An isoleucine on a loop of the target, a diaminopimelate epimerase from Bacillaceae, offers a branched, nonpolar side chain for a binder to enclose. In the starting design, a 94-residue minibinder, the first and second helices meet around it.

Target sequence: MSEDYAFRFHIKDSYPIDKPETKEAVVFTKIKTKAGDILFEGDVRVHVTSIGIFPVVKDIASAVSNKSLRQLLTAEVKRYVRPHRNFL

Starting binder sequence: SAKRKLKLLLEYFLEEEFEIFENADEVDEYADYFEKALKEEDKELYKLAKEFFKIMKKMAKVLQKEDSEENDKEYKKLKKEAYKVARKMLKILN

Backbone model:
Amino acid sequence: MSEDYAFRFHIKDSYPIDKPETKEAVVFTKIKTKAGDILFEGDVRVHVTSIGIFPVVKDIASAVSNKSLRQLLTAEVKRYVRPHRNFL
Amino acid sequence: SAKRKLKLLLEYFLEEEFEIFENADEVDEYADYFEKALKEEDKELYKLAKEFFKIMKKMAKVLQKEDSEENDKEYKKLKKEAYKVARKMLKILN
Repeated sequence: MSEDYAFRFHIKDSYPIDKPETKEAVVFTKIKTKAGDILFEGDVRVHVTSIGIFPVVKDIASAVSNKSLRQLLTAEVKRYVRPHRNFL
Repeated sequence: SAKRKLKLLLEYFLEEEFEIFENADEVDEYADYFEKALKEEDKELYKLAKEFFKIMKKMAKVLQKEDSEENDKEYKKLKKEAYKVARKMLKILN
């Protein structure tokens, strides 16, 4: 399943929001199939908090419709953002 | 503090706008953290947290199953149960 897709991410912006110790990161996200077709290219908002990294469900759902791909996207964007959390 | 972090987690859960847990193993990590921290601080909250994370683990496992009407119904049932427990915990935390 993960071999069928290529994910590219970069953080476009991050800013504090009205929640304690929480920032919203705007993550540019590009998803390609193995054949090179672009499935999604756009922004996914991710909340970076003291207790975890929580992608916005609406943005995940808008990016892809397949349940397995949504779960993979969620895991991949969290994995990408996690090492950046101290620099945001 | 653990209570403050638990409050934040529950608020994110109740908003329904965020992906909180990736899988059952992640739920176990959160459960271990909060149950250890709460065991001596607040017995009522500790018991509710155990119940909450048990339900969340079941939800995470149902999400890994194939799509079906039965699995969707089970997920929704578990979510309603988790909501009730989460609101009880927030009453204590507020």

All structures and binding changes described here come from a model's assessment of each interface, not from measurement.

The isoleucine, Ile51, lies against the binder's Lys5, Leu8, Leu9, Tyr30 and Phe34. Nearby, binder Tyr12, Phe18 and Ile20 cover a strand surface around target His47 and Phe54, while the main chain of binder Glu17 and Glu19 hydrogen-bonds to that of target Val57 and Pro55. Binder Glu15, Glu26 and Asp67 form salt bridges with target Lys19, Lys78 and Lys67, respectively. Each variant is made from, and compared with, the best design so far, called the reference.

## Variant 1: L8E, I20A, D67E

Together, L8E, I20A and D67E are predicted to weaken binding greatly. In the reference, binder Leu8 rests on target Ile51 and binder Ile20 on target Phe54. A charge beside the former and a shortened side chain over the latter could both spoil nonpolar packing, although the variant cannot be placed reliably enough to tell.

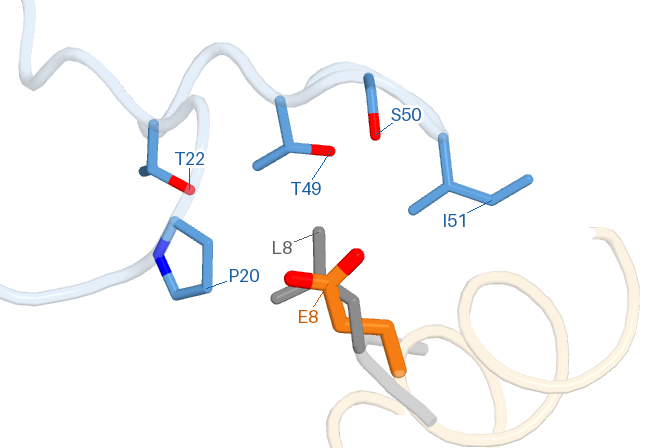
L8E near target Thr49 and Ile51, with the old side chain in gray, the new in orange and target residues in blue. In every panel, a dashed line is a polar contact in that particular model; the text follows the consensus of the predictions, so the two can differ.

## Variant 2: Y12W, E17L, Q64A

The combination of Y12W, E17L and Q64A is strongly disfavored by the calculation, and no dependable complex emerges. Binder Tyr12 normally fits among target Lys19, His47, Thr49 and Phe54, hydrogen-bonding to the histidine. Tryptophan is bulkier and lacks the hydroxyl, so it may fit poorly. Binder Gln64 only grazes the target, making its loss a less likely cause.

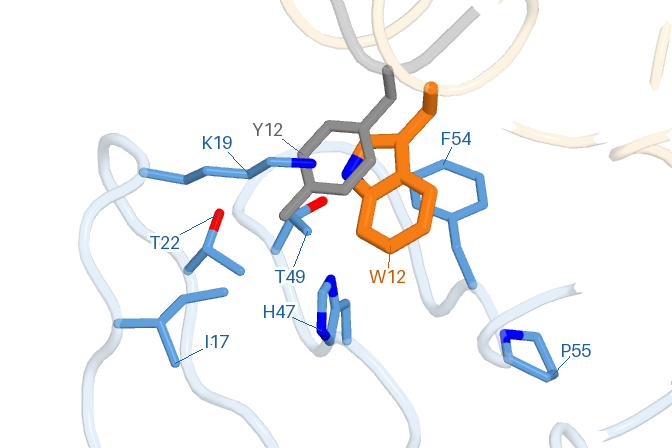
Y12W among target Lys19, His47, Thr49 and Phe54.

## Variant 3: E17P, E26D, D67E

With E17P, E26D and D67E, predicted binding is reduced. Proline has no amide hydrogen and restricts the backbone, which could disturb the pairing of binder residue 17 with target Val57. The shorter Asp26 may also reach target Lys78 less easily, but the variant's placement is uncertain.

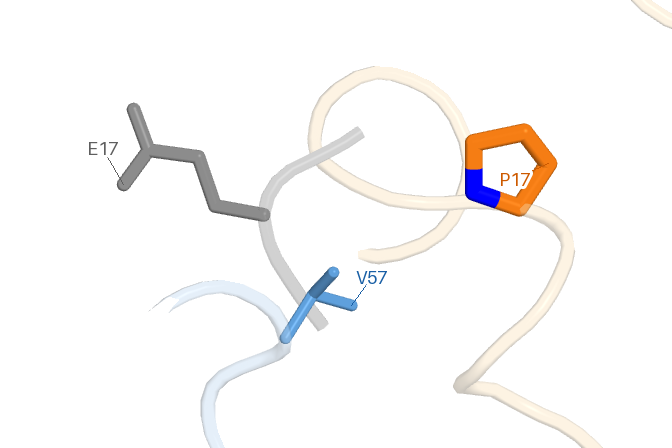
E17P beside target Val57, with the variant superimposed on the reference pose.

## Variant 4: I20T, E22H, E26A

Introducing I20T, E22H and E26A sharply reduces predicted binding and leaves the complex poorly defined. Threonine brings a polar group to the binder's contact with target Phe54, and alanine cannot keep the salt bridge to target Lys78. The histidine's effect cannot be separated from these.

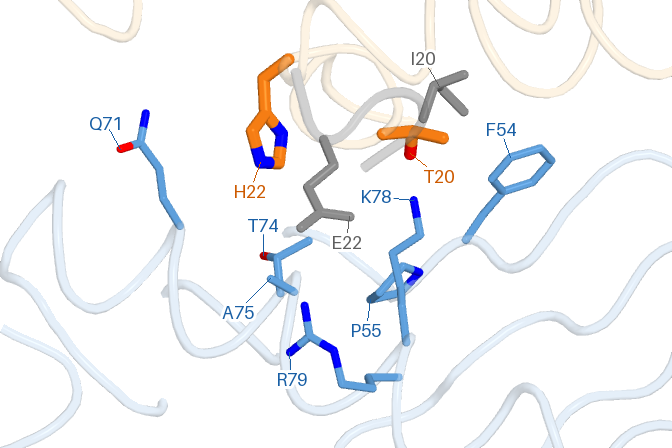
E22H and I20T overlaid on the reference pose, near target Phe54, Thr74, Ala75 and Lys78.

## Variant 5: E22H, A24R, A31I

The mutations E22H, A24R and A31I are predicted to strengthen binding, and this variant becomes the reference. Where the binder's loop residue Glu22 rested against target Ala75, His22 spreads across Thr74, Ala75 and Lys78 of that helix and hydrogen-bonds to the lysine. Meanwhile, binder Glu19 and Tyr30 lose their hydrogen bonds to the target backbone.

The broader helix contact plausibly explains the gain. However, Arg24 and Ile31, in the binder's second helix, may contribute through the fold despite making no persistent target contact.

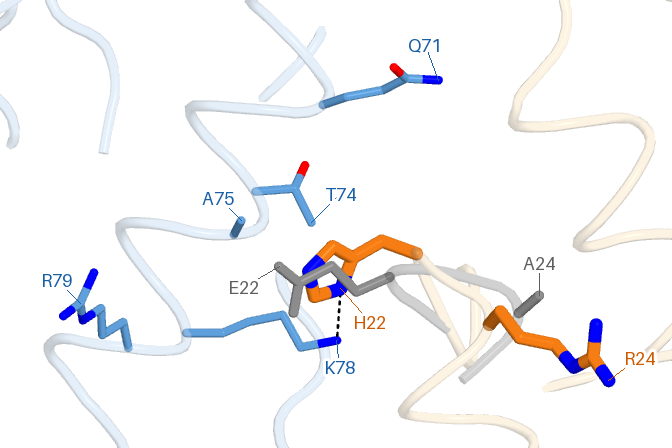
E22H and A24R, shown with target Thr74, Ala75 and Lys78.

## Variant 6: E17Q, Y30W

Pairing E17Q with Y30W is heavily disfavored by the calculation. Binder Gln17 loses the main-chain bond to target Val57, and binder Phe18 and Ile20 both give up packing. Trp30 hydrogen-bonds to the backbone of target Ile51, but its ring lies on target Phe54. Since glutamine has the same backbone as glutamate, the lost pairing suggests a displaced loop, which either mutation might cause.

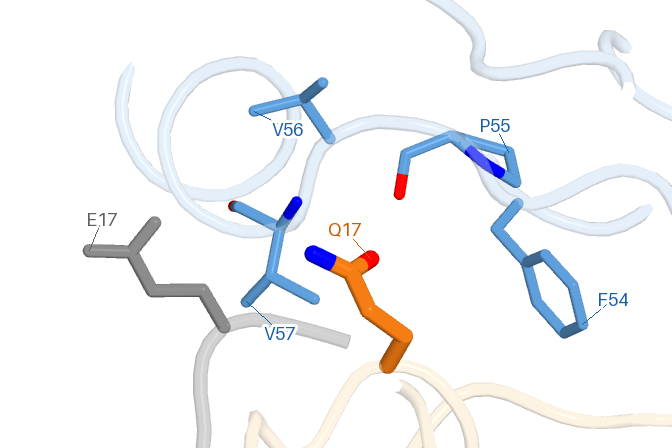
E17Q beside target Phe54 through Val57, with the reference binder overlaid on the new pose.

## Variant 7: Y12V, D67M

Predicted binding falls steeply with Y12V and D67M, and the model finds no convincing arrangement. Valine offers neither the reach of binder Tyr12 nor its hydrogen bond to target His47. Methionine also removes a negative charge beside target Lys67, so both changes may be costly.

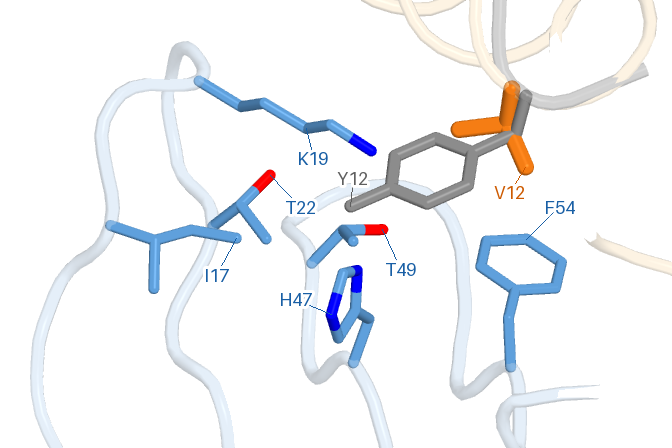
Y12V facing target Lys19, His47, Thr49 and Phe54.

## Variant 8: L8P, L9K, E17L

The set L8P, L9K and E17L is predicted to weaken binding severely. No trustworthy structure results, but proline probably distorts the binder's first helix, while lysine puts a charge where binder Leu9 met target Ile51. The mutation at binder residue 17 may add to the damage.

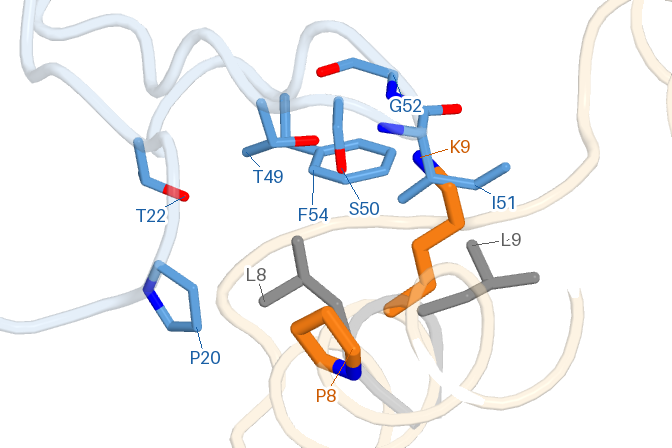
L8P and L9K on the reference pose, near target Thr49, Ile51 and Phe54.

## Variant 9: L8N, E17V, F34W

When L8N, E17V and F34W are combined, predicted binding is much reduced. Around target Ile51, asparagine replaces a nonpolar contact with a polar one, and tryptophan may crowd the space that binder Phe34 filled. Valine could also alter the binder's loop. Without a reliable complex, these remain inferences.

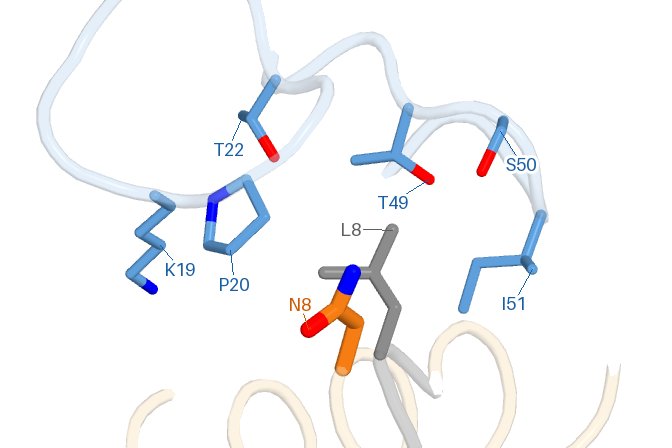
L8N beside target Thr49, Ser50 and Ile51.

## Variant 10: K5R, Y12L

K5R with Y12L is strongly disfavored by the calculation, which leaves the binder's position unresolved. Arginine preserves the charge and long stem of binder Lys5, which lies on target Ile51. Leucine seems the likelier problem, since it removes the aromatic ring and hydroxyl facing target His47.

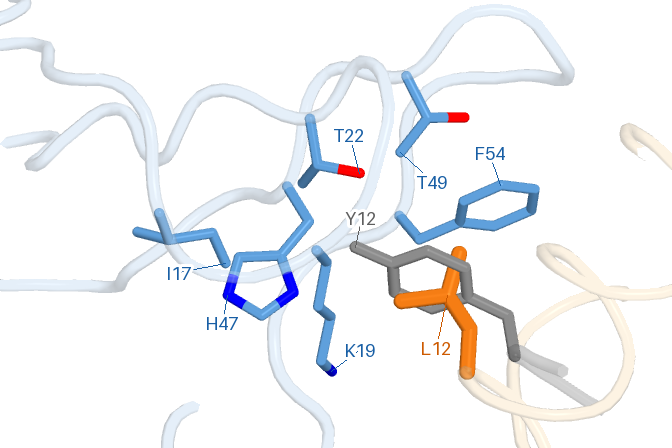
Y12L with target Lys19, His47, Thr49 and Phe54.

## Variant 11: E17H, Y30F

E17H and Y30F bring a large drop in predicted binding, with no well-defined complex. Phenylalanine keeps the ring that binder Tyr30 sets against target Ile51, and the reference already lacks that tyrosine's hydrogen bond to the target. Suspicion therefore leans toward the change at binder residue 17, though it is not isolated.

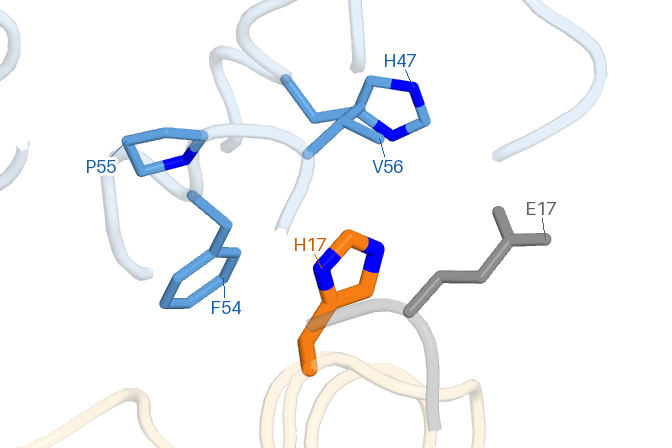
E17H placed on the reference pose, near target His47, Phe54, Pro55 and Val56.

## Variant 12: L14Y, H22Q, D67E

The variant carrying L14Y, H22Q and D67E is predicted to bind far more weakly. Binder Gln22 keeps the hydrogen bond to target Lys78 while losing contact with Thr74, and binder Glu67 stays against target Lys67. Residue 14, in the binder's first helix, has no consistent target contact before or after. These modest differences do not explain so large a loss.

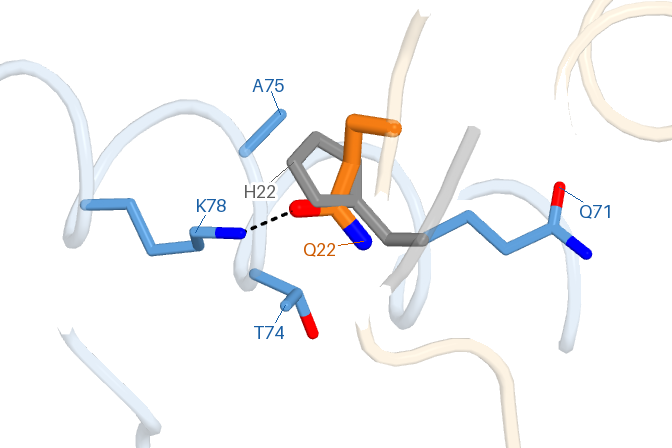
H22Q alongside target Gln71, Thr74, Ala75 and Lys78.

## Variant 13: H22Q, D67E

With H22Q and D67E alone, predicted binding is improved, and both mutations pass into the new reference. Binder Gln22 lies against target Thr74 and hydrogen-bonds to Lys78, a suitable role for a flexible amide. Binder Glu67 keeps an acidic group near target Lys67. Their individual contributions are unknown.

The comparison with variant 12 does isolate L14Y as harmful in this background, perhaps because the larger ring disturbs the binder's own packing.

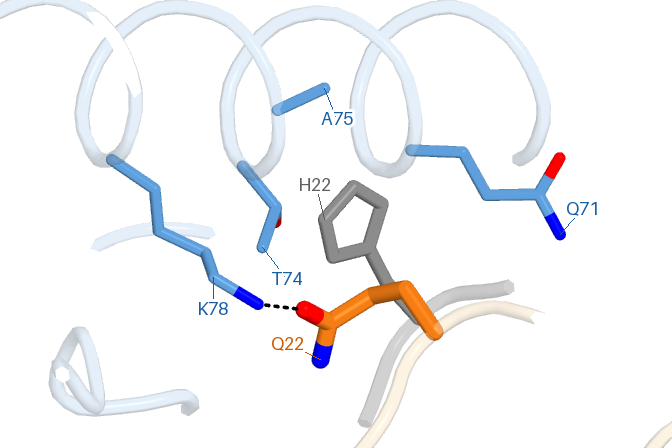
H22Q opposite target Gln71, Thr74, Ala75 and Lys78.

## Variant 14: F13M, E17D

F13M and E17D are predicted to weaken binding substantially. In the reference, binder Glu17 pairs with the backbone of target Val57 and leans on Lys58. Asp17 does neither, and binder Phe18 leaves target His47, Phe54 and Val56. Retaining the charge is not enough here, although replacing binder Phe13, which has no stable target contact, could also unsettle the loop.

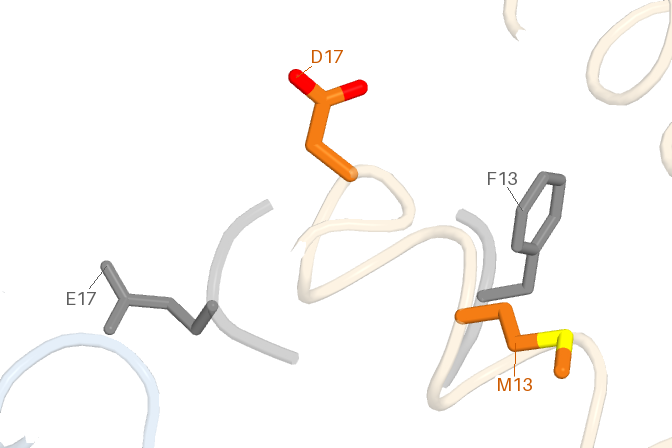
E17D and F13M, with the reference binder overlaid on the new pose and no target residue near enough to draw.

## Variant 15: F13I, E17P, A86I

Combining F13I, E17P and A86I greatly reduces predicted binding. The binder shifts: Pro17 loses the contacts with target Val57 and Lys58, Tyr12 leaves target Thr49, and Phe18 leaves target His47 and Phe54. Proline may be incompatible with the backbone pairing, while any effect of binder residues 13 and 86 is probably indirect.

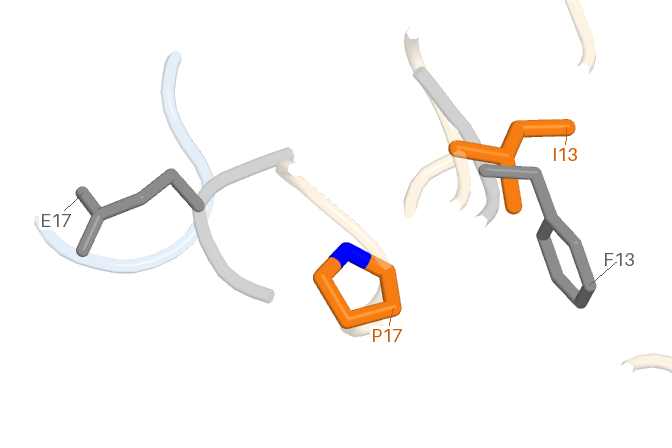
E17P and F13I, with the reference binder superimposed on the new pose and no target residue within drawing range.

## Variant 16: E16Q, I20V, E67D

E16Q, I20V and the reversion E67D are together heavily disfavored by the calculation. The smaller binder Val20 no longer covers target Phe54, and binder Asp67 only brushes target Lys67, which gains a salt bridge to binder Asp72. Binder Glu17 also loses its backbone bond and Phe18 part of its packing, suggesting that the loop's contacts depend on one another.

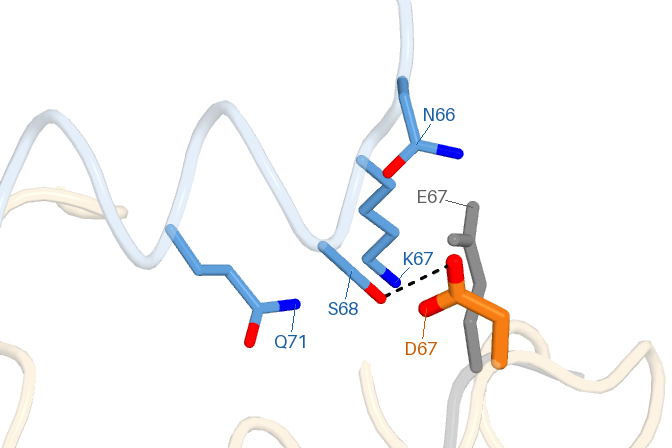
E67D near target Lys67 and Ser68, with the reference binder overlaid on the new pose.

## Variant 17: E17D, E26D, A82L

After E17D, E26D and A82L, predicted binding is far lower and the binding mode is uncertain. Shortening the binder's glutamates may draw them away from target Lys58 and Lys78. Leu82 adds bulk to the binder's fourth helix, at a position outside the reference interface.

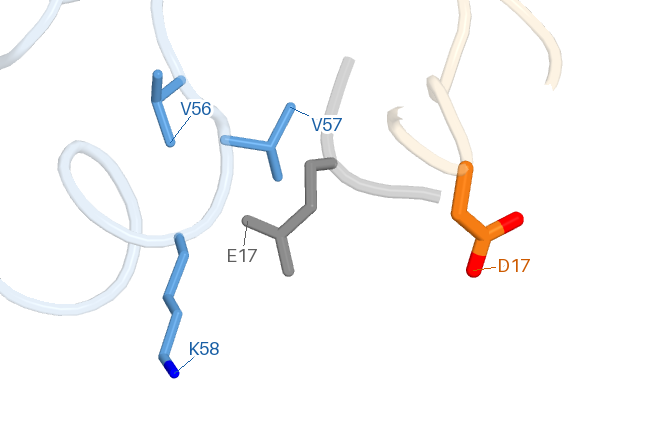
E17D on the reference pose, beside target Val56, Val57 and Lys58.

## Variant 18: F21Y, N71Q

The pair F21Y and N71Q is predicted to weaken binding considerably. Binder residue 21 makes no lasting target contact in either form, and binder Gln71 merely skims target Lys67. Binder Gln22 loses its hydrogen bond to target Lys78, but other contacts appear, including a salt bridge from binder Glu26 to target Arg82. The contacts give no clear account of the loss.

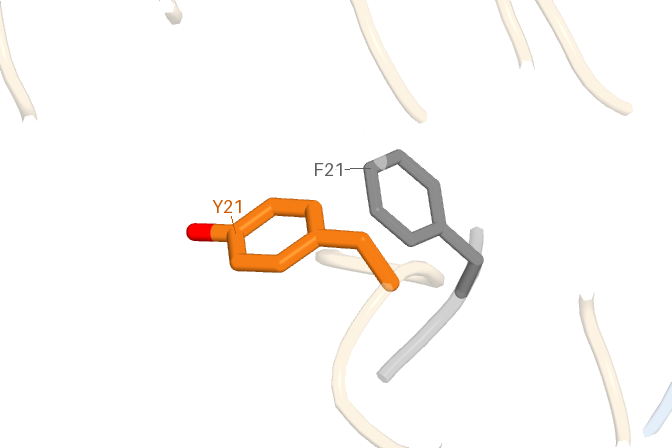
F21Y, with no target residue close enough to be shown.

## The resulting design

The best design overall is variant 13, which carries E22Q, A24R, A31I and D67E relative to the start and is strongly favored over it by the calculation.

Final binder sequence: SAKRKLKLLLEYFLEEEFEIFQNRDEVDEYIDYFEKALKEEDKELYKLAKEFFKIMKKMAKVLQKEESEENDKEYKKLKKEAYKVARKMLKILN

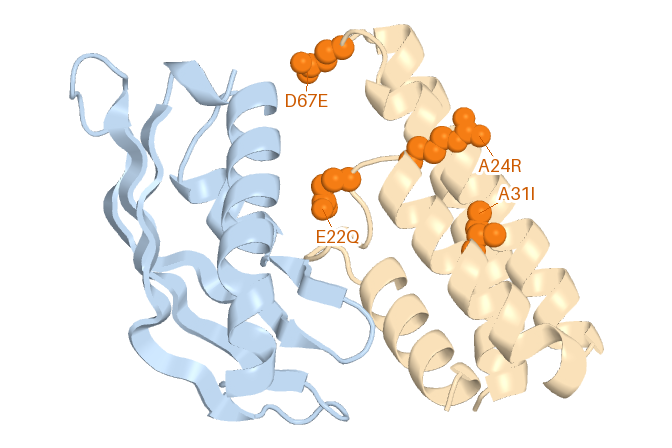
The final complex, with the target in pale blue, the binder in pale orange and side chains that differ from the start as orange spheres.

The predictions favor a binder that surrounds target Ile51 with nonpolar surface, here from Leu8, Leu9, Phe34 and the stem of Lys5. Over target His47 and Phe54, they favor a hydrogen-bonding tyrosine at binder position 12, supported by Phe18 and Ile20, with Glu17 pairing the loop's backbone to target Val57. Toward the edges, acidic binder residues 15, 26 and 67 meet target lysines, and the improved designs place a neutral hydrogen-bonding residue at position 22, against target Thr74 and Lys78.

The calculation disfavors variants that put polar residues or proline in place of the binder's Leu8 and Leu9, shrink Ile20 or Glu26, or replace Tyr12 or Glu17. Because these mutations always come with others, they mark likely sensitivities rather than separate rules. As L14Y shows, added bulk can also reduce predicted binding at a position that makes no regular contact with the target.